The target is a bacterial thioredoxin.

Target sequence: MEHLTLDTFKTKVFDFENSKEWKFEGDKPCIIDFYADWCGPCKMVAPILEELSKEYDGKVDIYKIDTEKEQELAGVFGIRSIPSILFVPMNAQPQMAAGALPKNAFEQAIKEVLSVEK

Starting nanobody, numbered sequentially along the chain: QVQLQESGGGLVQAGGSLRLSCAASGSISSFISATWYRQAPGKQREWVATMIGETLTMYASSVEGRFTLSRDNAKNTVYLQMNSLKPEDTAVYYCNLYYKRRSYWGQGTQVTVSS

This is the structural model for those sequences.
């Protein structure tokens, strides 16, 4: 799974430094995992996202953001607990889920928030 | 140099409304994002809502549809409009502004919702 930096986040998701209005830059819905290496629940989420990345290849992009390395992104999004999972649809506001999710919760969000069928 | 002032809290009956304000002063001329958190007695601080830029707003599921973020750039202020309040919304509400790679916190404002 691809890791986003501040620069690649702005290119692939949202250039919040140059736009005051939400404008998704991607061409597919995406999921973004805000994590840290010391975070136990984050480690439980990681294999689930790896499975989903393969299952939804070409339909949903899945990215990771290391909050220890990308402190500006964590600050902008108000991340105070991890994992935090951002769901970015093509045609609506993104939604954030705080905390680890089981696989079936991810699958439901992909269907209902991202509007993507398996 | 930079101060945040939360205001607008108080006592309200269930079903009522309050508007919280988070006003920045000092050298903040434009903040990138604003986040509201709340903390009820004996509970951990919980994320409520985040605004990034002027149009991106995200809400915790427990408040979505009832709470609305907005901003007034001329006053350097973010508002949290809280409608259809429930006793479960009782908490101290904290505002955080992110500006120039720093987070700034207010002191909190108490919201109490009676049944």

All structures and outcomes here are computed predictions, and none has been confirmed by experiment.

## Round 1

With binder glycine 53 and glutamate 54 both changed to alanine, one would expect much weaker binding than from the starting design. In this CDR2 pair, Ala54 keeps the backbone hydrogen bond to target Lys20 but loses the salt bridge and side-chain contact, while Ala53 only grazes the target. Either substitution could be responsible.

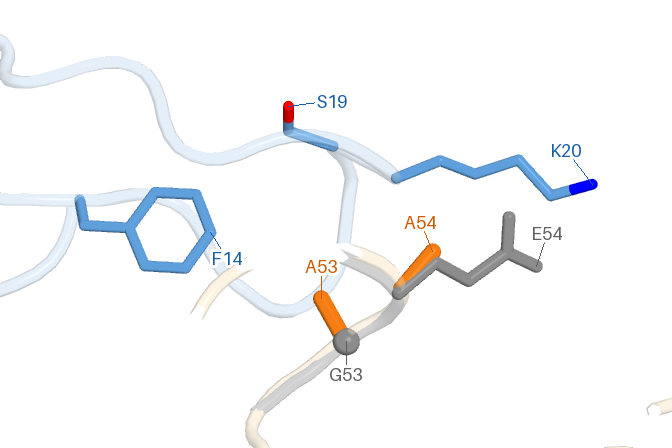
Glycine 53 and glutamate 54 to alanine near target Phe14, Ser19 and Lys20, with old side chains gray, new ones orange and target residues blue. Dashes in these pictures mark polar contacts in a single prediction; some don't hold up in repeat predictions, and the text doesn't count them.

## Round 2

Threonine 55 to tyrosine likely gives a far poorer binder than the starting design. The ring reaches target Phe14, but hydrogen bonds to the backbone of target Lys20 and Trp22 disappear, and binder Glu54 lets go of Lys20. The bulkier residue seems to displace this stretch of CDR2.

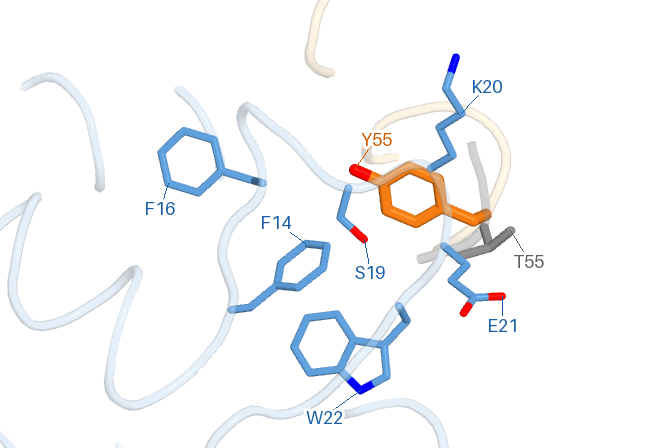
Threonine 55 to tyrosine, beside target Phe14, Lys20, Glu21 and Trp22.

## Round 3

For isoleucine 52 to valine with threonine 57 to isoleucine, the prediction is that binding goes up. Binder Val52 still meets target Val76 and Phe77 and adds Phe16, perhaps fitting this hydrophobic patch more comfortably. Ile57 retains the backbone hydrogen bond to target Gln93. Both substitutions carry forward, their contributions unseparated.

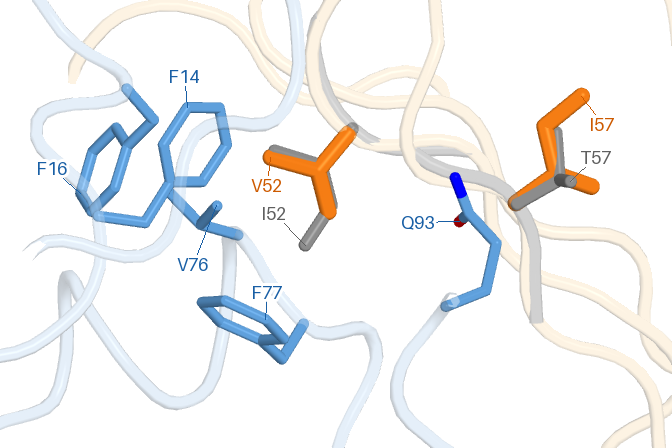
Isoleucine 52 to valine and threonine 57 to isoleucine, with target Phe16, Val76, Phe77 and Gln93.

## Round 4

Upon changing serine 33 to alanine, the complex is predicted to form less readily than with the best design so far. This CDR1 residue still touches target Val76 but no longer hydrogen bonds to its backbone. The missing hydroxyl probably explains the loss.

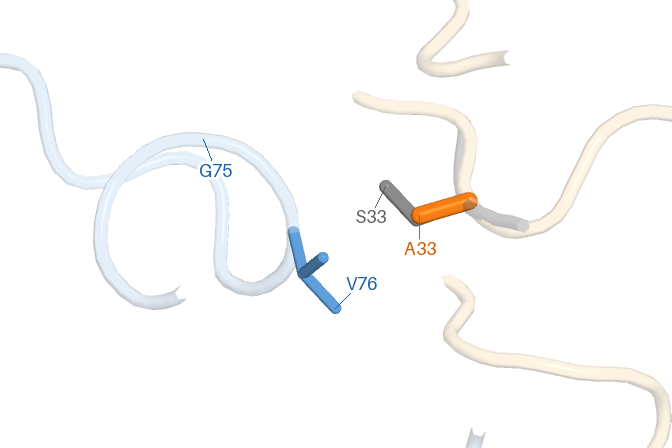
Serine 33 to alanine, next to target Gly75 and Val76.

## Round 5

Following threonine 50 to isoleucine and glutamate 54 to tryptophan, the target is expected to be bound far worse. Binder Ile50 keeps the contact with target Phe77, and Trp54 stays against target Lys20 without the salt bridge. Binder Ser33 and Val52 both lose side-chain contact with target Val76, suggesting that added bulk shifts the fit.

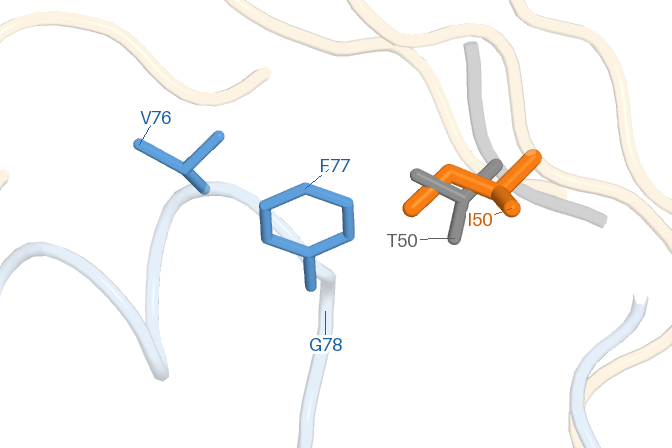
Threonine 50 to isoleucine, near target Val76, Phe77 and Gly78.

## Round 6

One would expect methionine 58 to phenylalanine with tyrosine 98 to phenylalanine to weaken binding greatly. Binder Phe58 adds contacts with target Leu86, Gln95 and Met96, but neighboring Ile57 loses its hydrogen bond to target Gln93, and framework Trp47 leaves Met96. In CDR3, Phe98 cannot keep tyrosine's hydrogen bond to target Glu72. The wider contact evidently does not compensate.

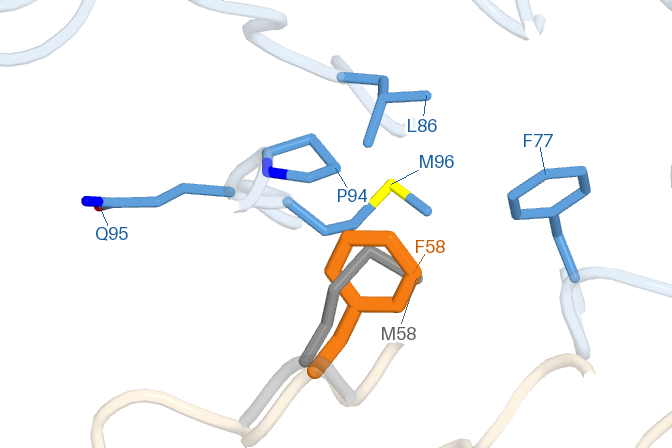
Methionine 58 to phenylalanine, among target Phe77, Leu86, Pro94, Gln95 and Met96.

## Round 7

Glycine 53 to arginine likely makes a better binder than the best design so far. Where glycine only brushed target Lys20, arginine lies along Phe16, Ser19 and Lys20 and hydrogen bonds to the backbone of Phe16 and Ser19. Its length and hydrogen-bond donors appear to suit this loop, even though binder Glu54 loses its salt bridge. Arg53 is kept.

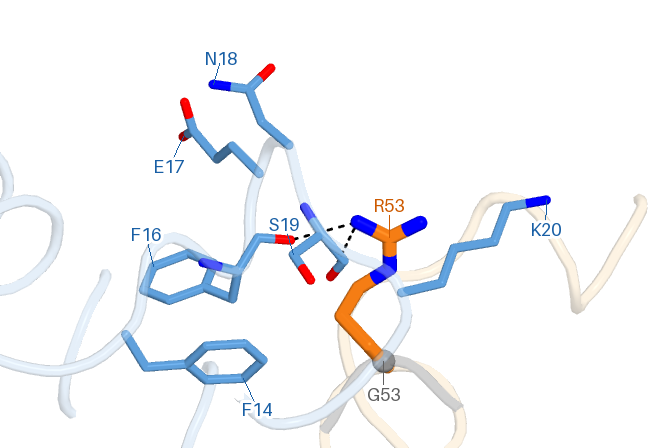
Glycine 53 to arginine, against target Phe16, Ser19 and Lys20.

## Round 8

For threonine 50 to leucine with leucine 56 to tyrosine, predicted binding is sharply down. The model finds no reliable placement for the binder. The original residues both touched target Phe77, with Leu56 also meeting Phe14, Trp22 and Pro94, so enlarging both may overfill that space.

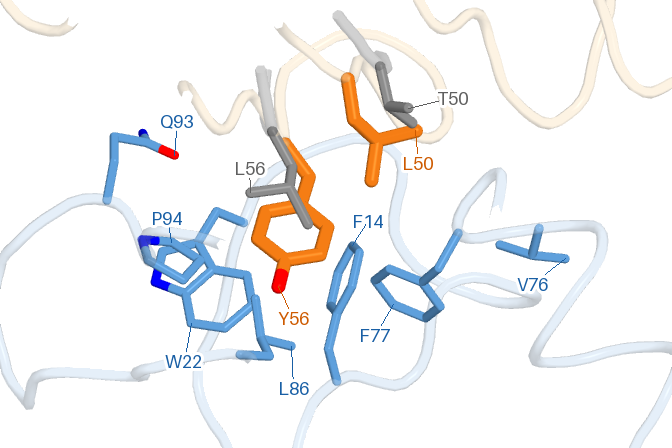
Threonine 50 to leucine and leucine 56 to tyrosine, with target Phe14, Trp22, Phe77 and Pro94.

## Round 9

Upon changing leucine 56 to phenylalanine, the modelled complex forms less readily. The ring meets the same target residues, Phe14, Trp22, Phe77 and Pro94. Binder Val52 gains contacts with target Phe14 and Phe16, while binder Met58 loses Phe77. This hydrophobic pocket seems better matched to leucine's shape.

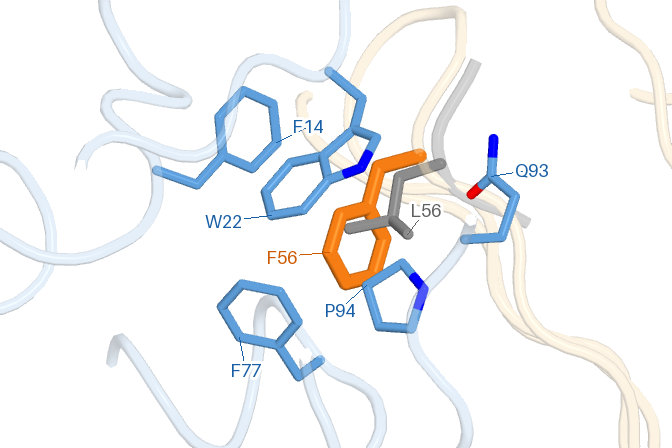
Leucine 56 to phenylalanine, among target Phe14, Trp22, Phe77 and Pro94.

## Round 10

Following glutamate 54 to tyrosine and tyrosine 98 to phenylalanine, the target should be bound about as well as by the best design so far, the model predicts. Binder Tyr54 preserves the contacts with target Lys20, and Phe98 those with target Glu72, Gly75 and Val76. The old side chains were no longer making polar bonds here, which may explain the tolerance. Neither substitution is kept.

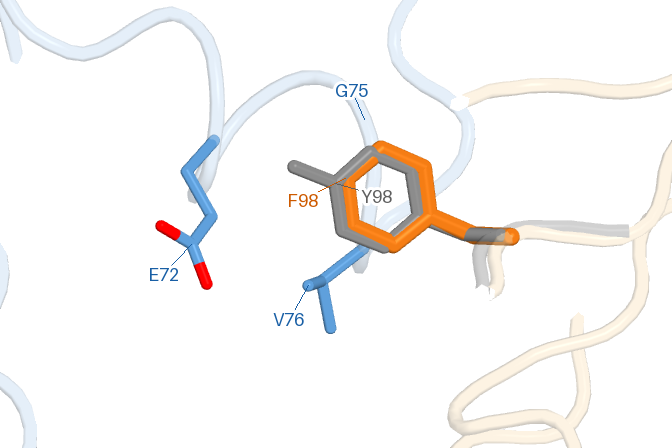
Tyrosine 98 to phenylalanine, beside target Glu72, Gly75 and Val76.

## Round 11

One would expect the variant with threonine 35 to asparagine and arginine 101 to serine to bind about as tightly as the best design so far. Binder Asn35 has a fainter contact with target Gly78. Ser101 trades a salt bridge with target Glu72 for hydrogen bonds, plausibly an even exchange. The pair is not carried forward.

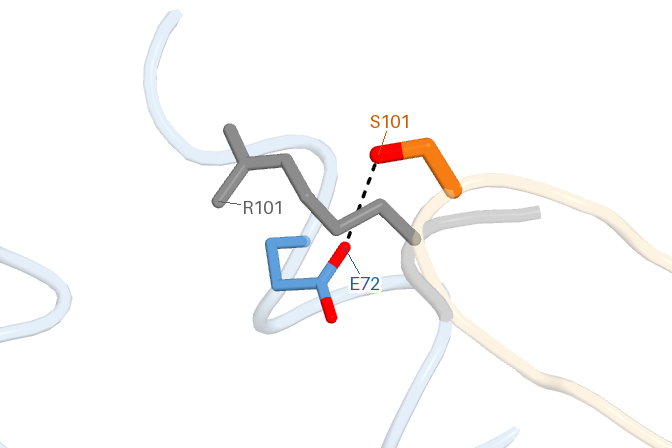
Arginine 101 to serine, facing target Glu72.

## Round 12

Serine 33 to glutamate with tyrosine 98 to methionine likely yields a far poorer binder. No dependable complex emerges. Both original residues rested against target Val76, and glutamate, unlike serine, cannot ordinarily donate a hydrogen bond to a backbone carbonyl. Losing the binder's Tyr98 ring may also matter.

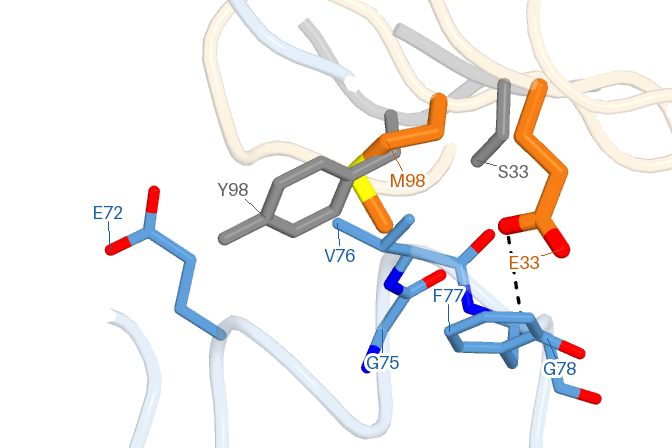
Serine 33 to glutamate and tyrosine 98 to methionine, near target Glu72, Gly75 and Val76.

## Round 13

For serine 33 to valine alone, the computed call is that binding falls steeply. The binder's position again becomes uncertain. Like alanine, valine lacks the hydroxyl that bonds to target Val76, and its branching may also crowd the site, which would explain the larger penalty.

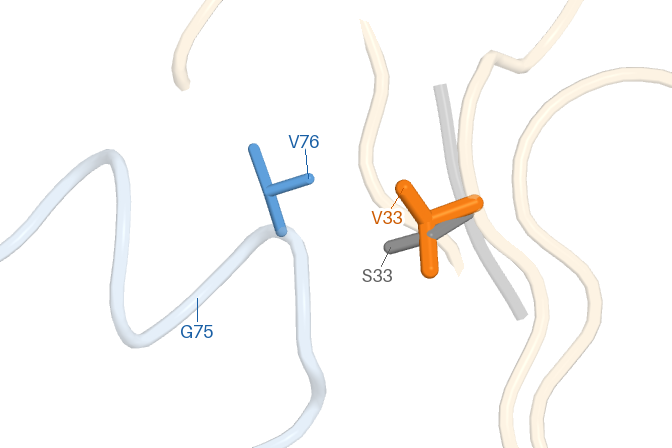
Serine 33 to valine, next to target Gly75 and Val76.

## Round 14

Upon changing methionine 58 to isoleucine and asparagine 96 to leucine, the complex is predicted to form more readily. Binder Ile58 gives up target Phe77 and lies along Pro94, Gln95 and Met96. In CDR3, Leu96 meets target Gly78 and Arg80, where asparagine had no steady contact. Binder Tyr37 and Ser103 also gain hydrogen bonds to Arg80. Either substitution may drive the gain, and both are kept.

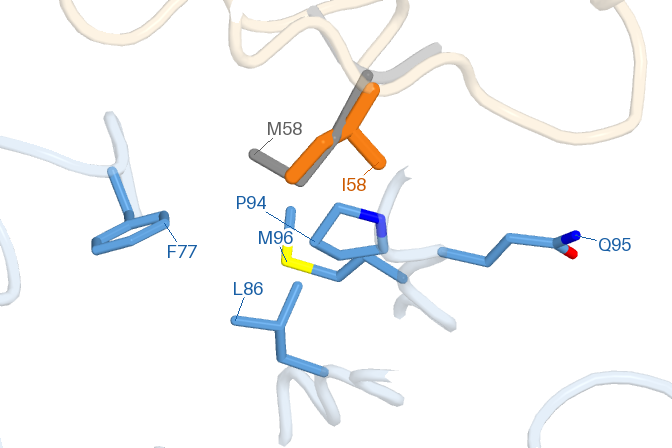
Methionine 58 to isoleucine, with target Phe77, Pro94, Gln95 and Met96.

## Round 15

Following leucine 56 to valine and tyrosine 98 to phenylalanine, the target is expected to be bound far worse than by the best design so far. The shorter binder Val56 no longer reaches target Phe77, while Phe98 keeps its predecessor's contacts. Since Phe98 was tolerated within the round 10 pair, an underfilled pocket is the likelier cause.

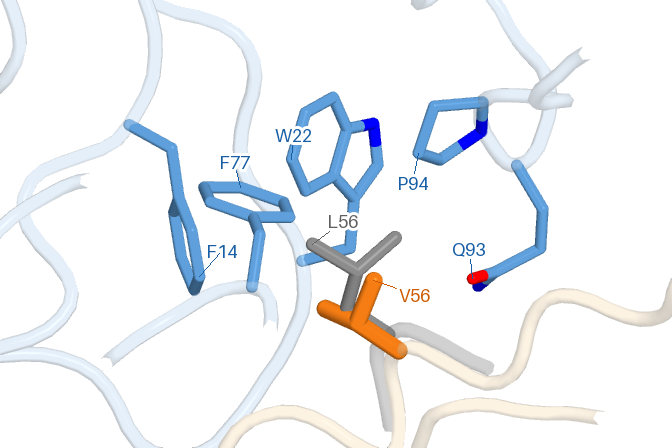
Leucine 56 to valine, among target Phe14, Trp22, Phe77 and Pro94.

## Round 16

One would expect isoleucine 32 to valine with isoleucine 58 to aspartate to bind much more weakly. The model cannot settle on a bound arrangement. Binder Ile32 had touched target Val76, and Ile58 had covered target Pro94, Gln95 and Met96. A charge on that largely nonpolar surface is probably costly, though it is not tested alone.

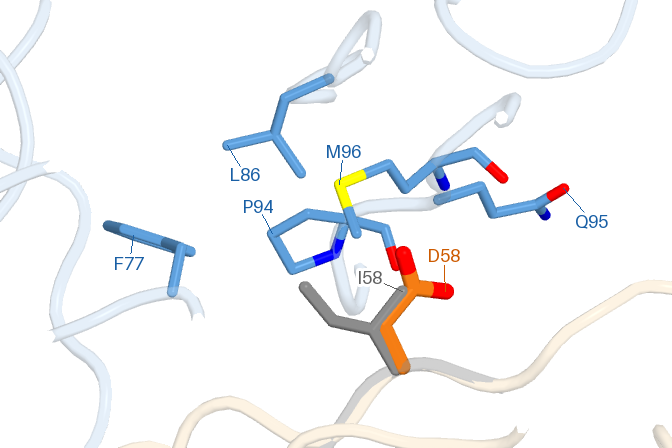
Isoleucine 58 to aspartate, laid onto the earlier design's pose near target Pro94, Gln95 and Met96.

## Round 17

Isoleucine 32 to leucine with arginine 53 to lysine likely makes a poorer binder. Binder Leu32 adds a contact with target Phe16. Lys53 keeps the hydrogen bonds to target Phe16 and Ser19 but loses arginine's packing against Phe14, Phe16 and Lys20, and binder Glu54 detaches from Lys20. Positive charge alone seems insufficient, although Leu32 may share the blame.

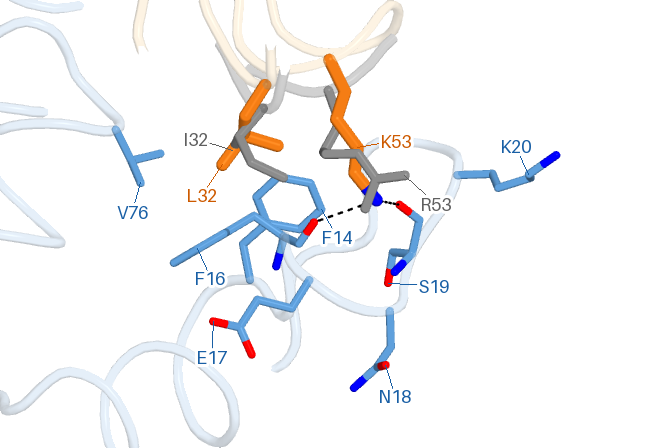
Isoleucine 32 to leucine and arginine 53 to lysine, with target Phe14, Phe16, Ser19, Lys20 and Val76.

## Round 18

For arginine 53 to tryptophan with arginine 101 to asparagine, predicted binding is down. Binder Trp53 holds on to target Phe16 and Lys20 but loses Phe14 and the hydrogen bond to Ser19. Asn101 only skims target Glu72, without a salt bridge. Either loss could account for the decline.

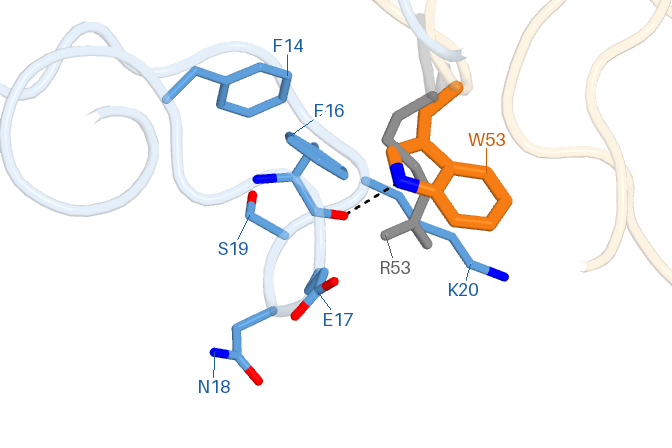
Arginine 53 to tryptophan, against target Phe14, Phe16, Ser19 and Lys20.

## The final design

The best overall is the round 14 design, predicted to bind far better than the start, with a confidently modelled interface. It carries Val52, Arg53, Ile57, Ile58 and Leu96.

Final sequence: QVQLQESGGGLVQAGGSLRLSCAASGSISSFISATWYRQAPGKQREWVATMVRETLIIYASSVEGRFTLSRDNAKNTVYLQMNSLKPEDTAVYYCLLYYKRRSYWGQGTQVTVSS

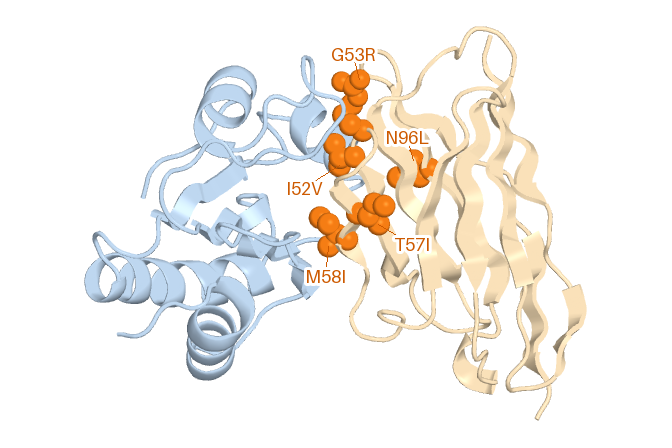
The final complex, with the target pale blue, the binder pale orange and side chains that differ from the start as orange spheres.

## What this target wants from a binder

The predictions favor closely fitted hydrophobic side chains combined with hydrogen bonds to the target's backbone. Binder CDR2 carries much of the interface. Leucine suits position 56, in the pocket of target Phe14, Trp22, Phe77 and Pro94. Arginine at 53 both lies against and bonds to the target loop around Phe16 and Ser19, with threonine favored nearby at 55. In CDR1, position 33 prefers serine, small and able to bond to target Val76.

On paired evidence, the predictions also favor binder Val52 with Ile57, and Ile58 with Leu96, which place aliphatic side chains against target Val76, Phe77, Pro94 to Met96, and Arg80. Binder positions 54 and 101 appear able to do without their salt bridges in some combinations.

The substitutions to avoid are larger or nonpolar residues at binder position 33, tyrosine at 55, and aromatic or shorter residues at 56. Less certainly, the predictions argue against extra bulk at 50 and phenylalanine or aspartate at 58.